# DUF465 domain-containing protein: a nanobody interface, replacement by replacement

The target is a DUF465 domain-containing protein from Gammaproteobacteria, and the binder is a nanobody. The site poses a mixed chemical problem. Two target helices present acidic side chains (Glu42, Glu45, Glu57) beside greasy ones (Leu39, Leu46, Leu68), with Lys35 as a basic spot near one end. The loop joining the helices, Ser51 to Glu54, adds Pro52 and Ile53. A binder has to answer charge with charge while also covering the hydrophobic patches.

The structures are models, and every effect described here is computed from predicted interfaces rather than measured at the bench.

Target sequence: MLGESHALLVEFPAHKATIEALGQSDQAFTSQMQKYDALDNEIRELELSNSPIEDNEMHQMKHQRSILKDQLYQCLLHAS

Starting nanobody sequence: QVQLVETGGGSVQAGDSLTLSCAASERISSLRMIGWYRQVPGKEREPVAALQIRIDLTNYADSVEGRFTISRDNAKNTMYLRMSSLKPEDTAVYYCAAREKLPSGQIKKYWGQGTQVTVSS

In silico complex, binder last:
């Protein structure tokens, strides 16, 4: 669905406690989570505004979001 | 309206470095995205590098990752593309682009006129 949030807590609800713990204790995790959430917000804004963005650019942005998501997920697995 | 003017293109040999500049008529800090695209004749224009201004996040095409760097100088209202380890396949017309959020809430995209980069083997 266009404009749907992919916020980390929405994507990984079973890891809520781990996300909150890392957000308090791990600056590298917090920085990456902030980048991920901000990129997700930019993608959602572009989709909702019907902006004239080329498919290749949108695919690059979504690919970067997936990379950040995977990195964050590995942190969650390691910490849990 | 945002005006974008590219400079710095030229002919170089493979392995050389070249820096492109893009001067903007609006403050770069007020834009949403600034970036570089390139086009080879007969092919579609492709994204090369982008900087999402509000989040200070850069992304690059796989073909240029590790070789190209996008940056900006807010005081000069200029963004840059530093290209190193250039290859003949980097030969293209390079375009500067920006996205601006208008007071209406609409997001609008602007293009420069392009600058030629030619890399000889």

Residues are numbered sequentially along each chain as shown, not by an antibody scheme. The starting nanobody has no confidently predicted pose, so its own contacts cannot be described. It is the first working design.

## 1. Arg32→Lys

This candidate changes binder Arg32, in the first CDR loop, to Lys. It scores level with the working design, which stays as it is. In the candidate's model, Lys32 forms salt bridges with target Glu42 and Glu45. Both side chains are positively charged, which probably explains why the exchange matters little, though there is no reliable earlier pose to compare.

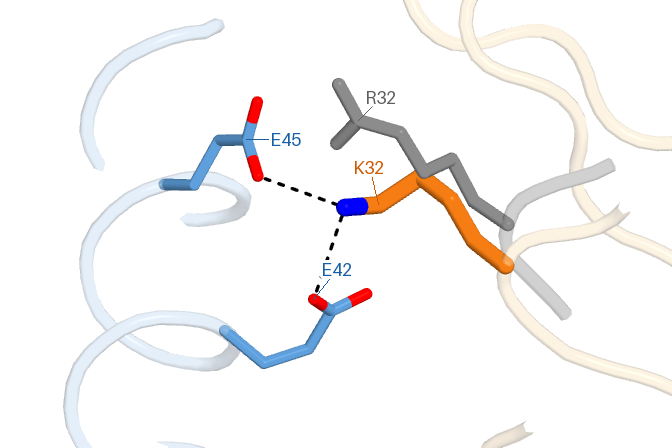
Arg32→Lys, with the old side chain in gray, the new one in orange and target Glu42 and Glu45 in blue. The close-ups each come from a single predicted structure, whose polar contacts are dashed; only those that persist from model to model count as bonds in the text.

## 2. Leu57→Val

The replacement is in the second CDR loop of the binder. The candidate scores above the working design and becomes the new one, so Val57 is carried forward. Val57 sits against target Lys35, Leu39 and Gln64. A compact hydrophobic side chain plausibly suits this mixed surface, but the contacts of Leu57 are unknown, so the gain cannot be traced to a particular one.

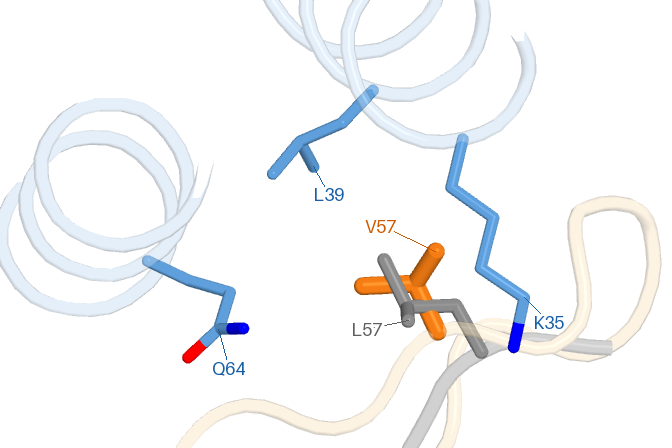
Leu57→Val beside target Lys35, Leu39 and Gln64.

## 3. Val57→Gly

The same binder position now loses its side chain. The candidate is expected to be a weaker binder, and Val57 stays. Val57 covers Lys35, Leu39 and Gln64 on the target; with Gly57 the model no longer settles on a reliable pose. Glycine has no side chain to fill that space, which is the likely reason.

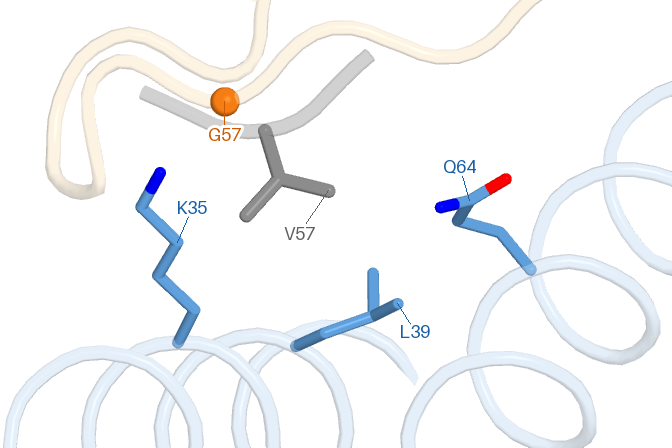
Val57→Gly beside target Lys35, Leu39 and Gln64.

## 4. Thr58→Leu

Next to Val57, binder Thr58 becomes Leu. The candidate scores below the working design, and Thr58 is kept. Thr58 makes only marginal contact with target Gln64, and the candidate has no dependable pose. The contacts therefore do not explain the loss.

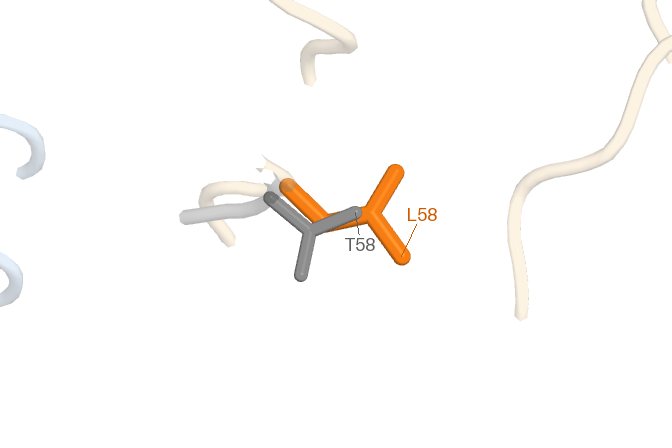
Thr58→Leu, with no target residue close enough to be drawn.

## 5. Ile55→Pro

Binder Ile55, also in the second CDR loop, becomes Pro. The candidate and the working design are predicted to bind about equally well, so Ile55 stays. Ile55 rests on target Ala38, Leu39 and Glu42, whereas Pro55 rests on Gln34, Lys35 and Ala38.

Nearby, binder Gln52 gains a hydrogen bond to the backbone of Ala38 and contacts with Leu39 and Glu42, but leaves Met61. The Pro47 backbone loses its hydrogen bond to Gln60, and Arg54 loses its salt bridge with Glu42. These gains and losses may roughly cancel.

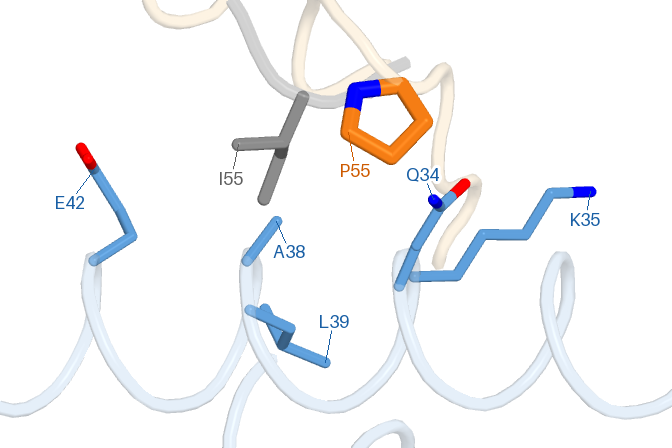
Ile55→Pro near target Gln34, Lys35, Ala38, Leu39 and Glu42.

## 6. Ile55→Glu

Here the same binder position receives an acid. Again the score is essentially unchanged, and Ile55 remains. Glu55 keeps only the contact with target Ala38, and the whole pose shifts. Binder Met33 now meets Glu42, and binder Glu44 packs against and hydrogen-bonds to Asn56. In exchange, Arg32 gives up its salt bridge with Glu42, and Pro47 leaves Asn56 and Glu57. Placing a negative charge near Glu42 may encourage the shift.

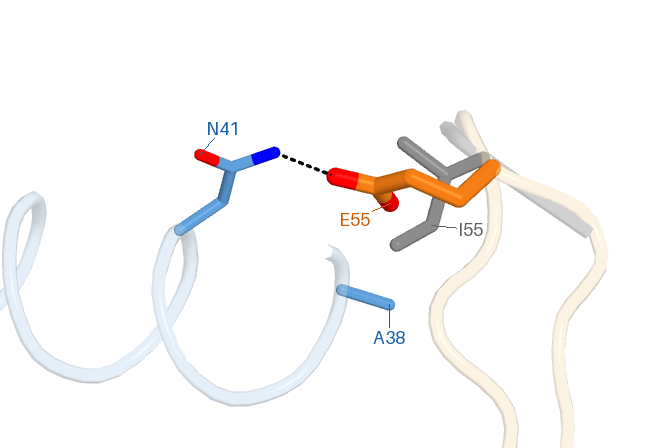
Ile55→Glu near target Ala38 and Asn41, with the old binder laid onto the new pose.

## 7. Arg32→Tyr with Asn59→Gly

Two binder residues change together, one in the first CDR loop and one in the second. The candidate is expected to be a far weaker binder, and neither replacement is kept. In the working design Arg32 forms salt bridges with target Glu42 and Glu45, while Asn59 lies against Gln60 and Met61. The candidate has no trustworthy pose. Losing a positive charge and a polar side chain at once could account for the drop, but the pair does not show how much each contributes.

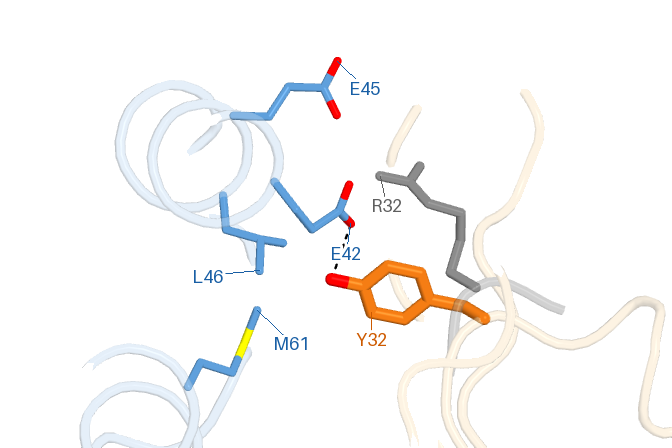
The Arg32→Tyr replacement near target Glu42, Glu45, Leu46 and Met61.

## 8. Ile55→Thr with Val57→Asp

Both replacements fall in the second CDR loop. This candidate scores far below the working design, which keeps Ile55 and Val57. Those two cover target Ala38, Leu39 and Glu42, and Lys35, Leu39 and Gln64, respectively. No confident pose remains after the change. Both new side chains are more polar, a poor match for Leu39 in particular, but the two effects cannot be separated here.

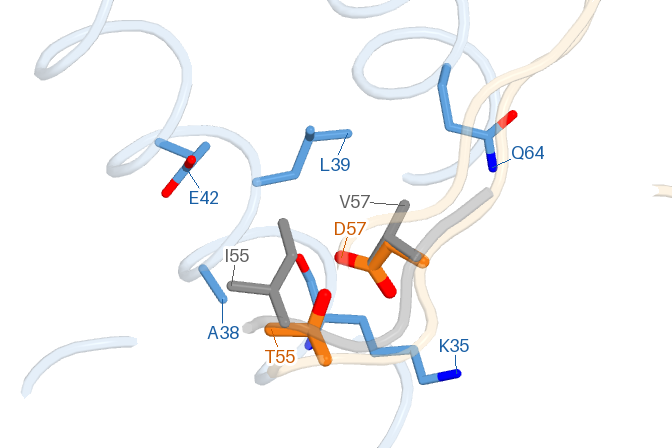
Ile55→Thr and Val57→Asp near target Lys35, Ala38, Leu39, Glu42 and Gln64, with the variant laid onto the earlier design's pose.

## 9. Arg54→Lys

Binder Arg54 in the second CDR loop becomes Lys. There is no meaningful change in score, and Arg54 stays. Arg54 forms salt bridges with target Glu42 and Glu45, while Lys54 holds no steady contact. Arg32 reaches the same two acids in the working design, which may make the contribution of Arg54 partly redundant.

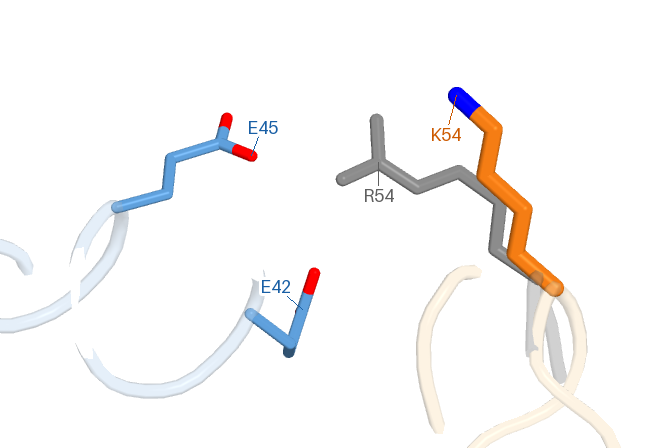
Arg54→Lys near target Glu42 and Glu45.

## 10. Ile55→Leu

One greasy side chain replaces another of the same size. The candidate is expected to be a weaker binder, so Ile55 is retained. Ile55 touches target Ala38, Leu39 and Glu42; Leu55 comes with no reliable pose. Hydrophobicity alone evidently does not decide this position, and the contacts offer no clearer reason.

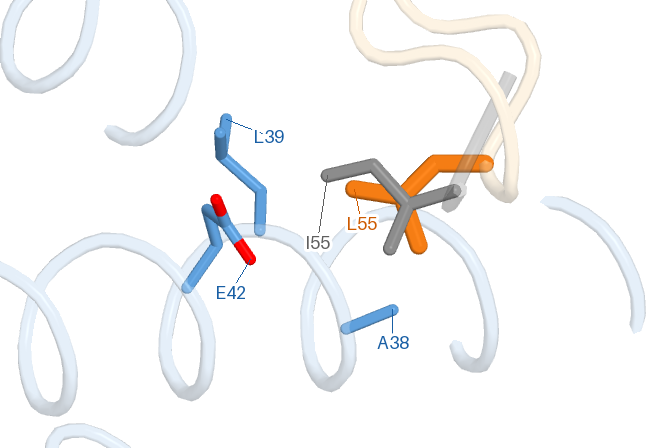
Ile55→Leu near target Ala38, Leu39 and Glu42.

## 11. Ile107→Trp

This replacement is in the third CDR loop of the binder. The candidate scores far above the working design and takes its place, now carrying Val57 and Trp107. The listed contact of Ile107 is a hydrogen bond from its backbone to target Ser51. Trp107 instead packs on Glu45, Leu46 and Pro52, and binder Arg99 gains contact with Ile53. The likely advantage is the broad aromatic surface, which covers both helix and loop.

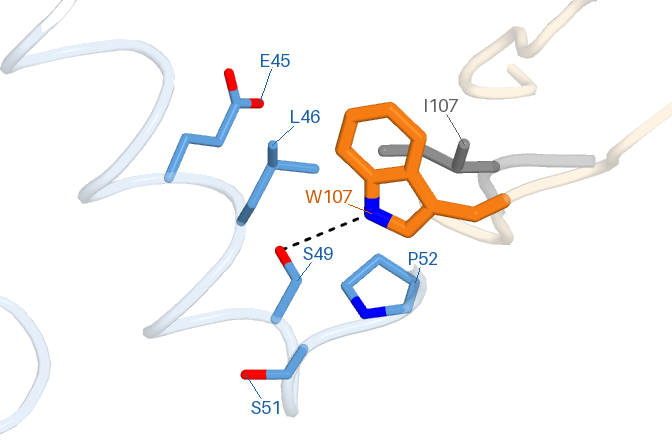
Ile107→Trp near target Glu45, Leu46, Ser49, Ser51 and Pro52.

## 12. Ile55→Thr

This replacement is now made alone, with Trp107 in place. The candidate scores below the working design, and Ile55 stays. Thr55 keeps target Ala38 but loses Leu39 and Glu42, and binder Gln52 loses Met61. A smaller, more polar side chain probably covers the Leu39 area less well.

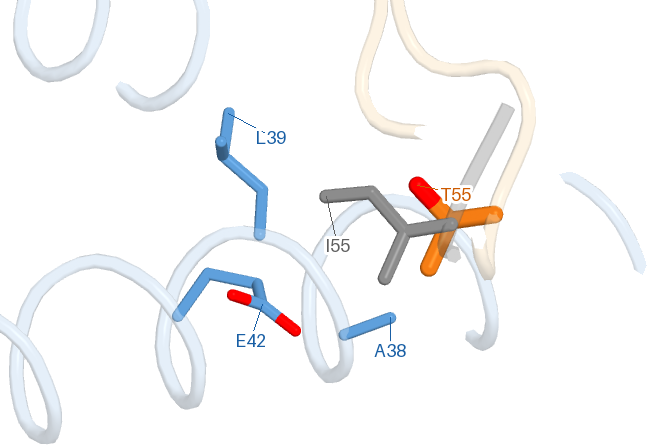
Ile55→Thr near target Ala38, Leu39 and Glu42.

## 13. Ile55→Ala with Lys109→Tyr

One replacement is in the second CDR loop, the other in the third. The candidate is expected to be a far stronger binder, and both changes join Val57 and Trp107 in the working design. Ala55 still meets target Ala38 and Leu39, though not Glu42. Lys109 forms salt bridges with Glu54 and Glu57; Tyr109 packs on Pro52 and Ile53 and hydrogen-bonds to Glu57.

Elsewhere, binder Asp56 gains a salt bridge with Lys35, and Val57 exchanges Leu39 for Gln64 and Leu68. Arg99 leaves Ile53. The aromatic ring of Tyr109 plausibly suits the greasy loop, but the pair does not divide the credit.

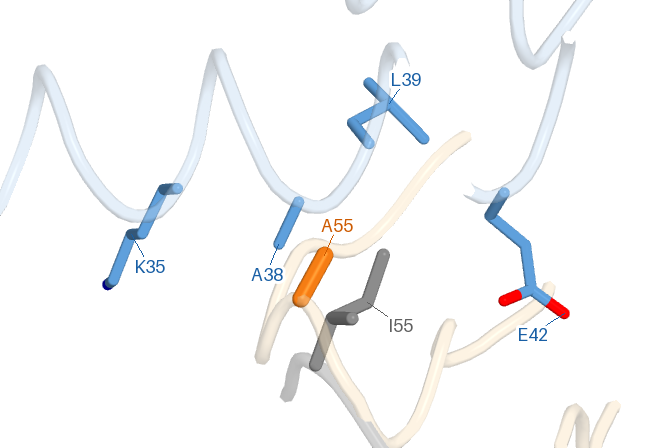
The Ile55→Ala replacement near target Lys35, Ala38, Leu39 and Glu42.

## 14. Asn59→Phe

Binder Asn59, in the second CDR loop, becomes a large aromatic. The candidate scores below the working design, and Asn59 is kept. Asn59 lies on target Gln60 and Met61, Phe59 on Gln60 and Gln64. Arg32 gains contact with Glu42, Met33 with Glu57, and Gln52 a hydrogen bond to Glu57. However, Tyr37 loses its hydrogen bond and packing with Glu57, and Pro47 also leaves that residue. The bulk of Phe59 may disturb these neighbors.

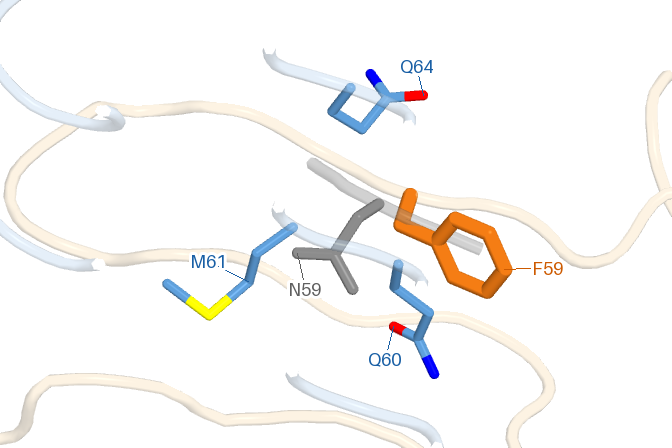
Asn59→Phe near target Gln60, Met61 and Gln64.

## 15. Lys101→Ile

In the third CDR loop, binder Lys101 loses its charge. The score stays about where it was, and Lys101 remains. Lys101 packs against and forms a salt bridge with target Glu45; Ile101 only grazes it. Arg32 and Arg54 also pair with Glu45 in the working design, so this charge may be partly redundant.

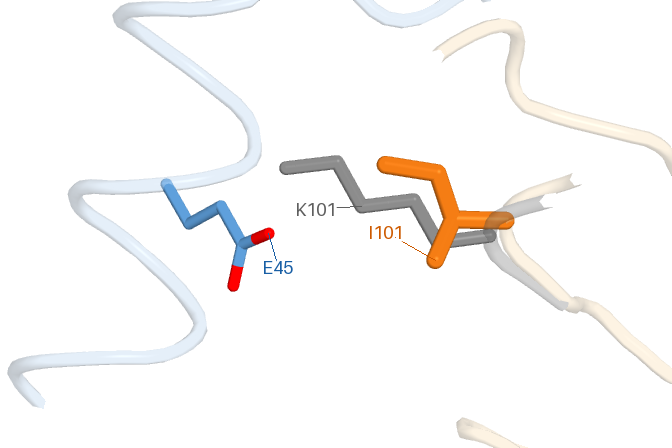
Lys101→Ile near target Glu45.

## 16. Thr58→Met

Binder Thr58 becomes a longer, greasier residue. The prediction is a near tie, and Thr58 stays. Both side chains have only slight contact with target Gln64, while Arg32 gains packing on Glu42. With so little touching the target here, little effect is unsurprising, but the contacts do not reveal why Met58 fares better than Leu58 did.

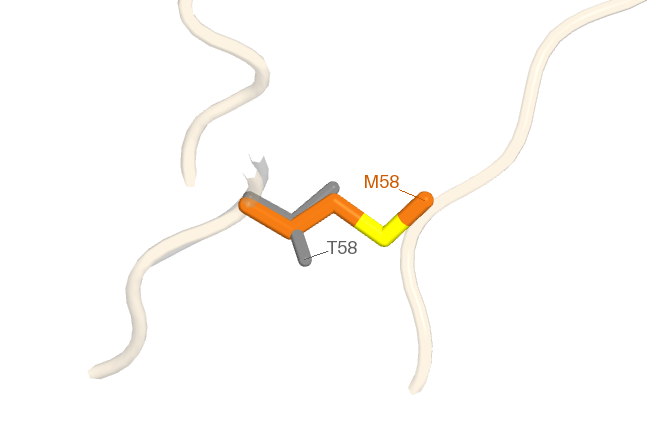
Thr58→Met, with no target residue close enough to be drawn.

## 17. Arg54→Asn

Binder Arg54 now becomes a shorter, uncharged residue. The candidate is about as strong a binder as the working design by prediction, and Arg54 is retained. Its salt bridge with target Glu45 gives way to faint contact between Asn54 and Ala38 and Glu42. Arg32 gains packing on Glu42, Arg99 a salt bridge with Glu42, and Tyr109 contact with Glu57. Those gains may offset the lost charge.

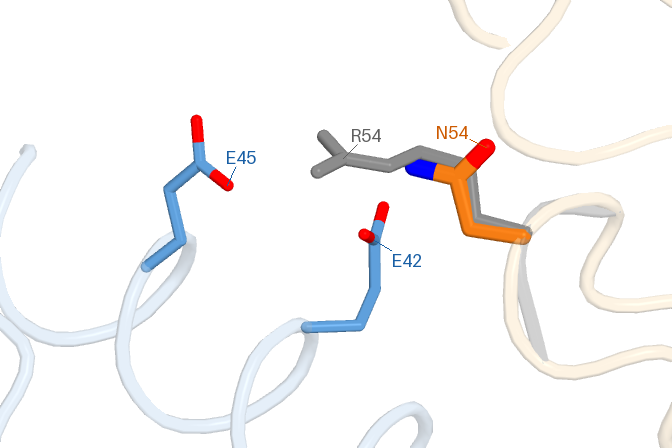
Arg54→Asn near target Glu42 and Glu45.

## 18. Arg99→Asn

The replacement is in the third CDR loop. The candidate is expected to be a weaker binder, so Arg99 stays. Arg99 packs on target Leu46 and forms a salt bridge with Glu57, whereas Asn99 makes only light contact with Glu57. Asparagine is shorter and uncharged, which probably explains the loss.

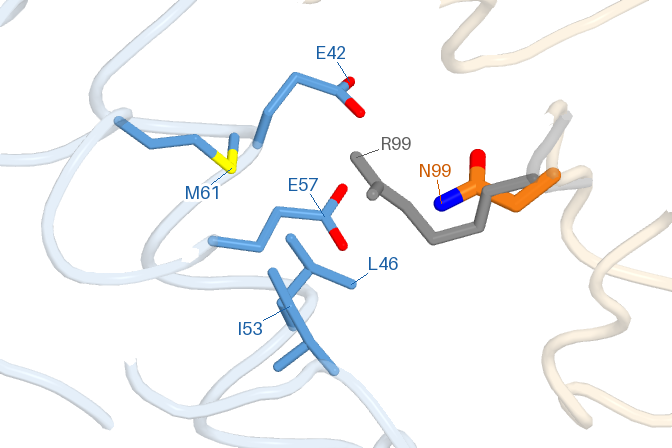
Arg99→Asn near target Glu42, Leu46, Ile53, Glu57 and Met61.

## The overall best design

The best design is the candidate from trial 13. It differs from the start by Leu57→Val, Ile107→Trp, Ile55→Ala and Lys109→Tyr. It scores far above the start, and its predicted interface is confident.

Best nanobody sequence: QVQLVETGGGSVQAGDSLTLSCAASERISSLRMIGWYRQVPGKEREPVAALQIRADVTNYADSVEGRFTISRDNAKNTMYLRMSSLKPEDTAVYYCAAREKLPSGQWKYYWGQGTQVTVSS

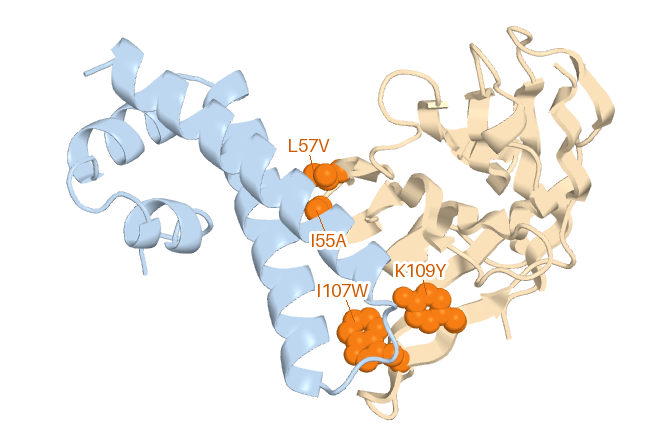
The whole final complex, with the target in pale blue, the binder in pale orange and the side chains that differ from the start as orange spheres.

## What this target wants from a binder

The predictions favor aromatic side chains facing the loop between the helices. Trp107 has the clearest support, because it was tried alone; it spans Glu45, Leu46 and Pro52. Tyr109 covers Pro52 and Ile53 and hydrogen-bonds to Glu57, but its benefit is known only together with Ala55.

In the second CDR loop, position 57 favors compact, hydrophobic Val over Leu or Gly. Position 55 is harder to read: Pro and Glu change little, Leu and Thr score lower, and Ala succeeds alongside Tyr109. Asn suits position 59 better than bulky Phe, and Thr58 is best left alone or changed with care, since Leu is unfavorable there and Met neutral.

Among the basic residues, Arg99 matters most in these predictions, linking Leu46 and Glu57. Arg32, Arg54 and Lys101 face Glu42 and Glu45, and single replacements at 54 and 101 cost little. That does not mean all that charge can go at once; Arg32 tolerates Lys, while its change to Tyr was tried only in a pair that scored far lower. Tyr37, Pro47, Gln52 and Asp56 also contact the target, but were never varied, so their importance remains open.

The main things to avoid are an empty position 57, a short uncharged residue at 99 and a large ring at 59.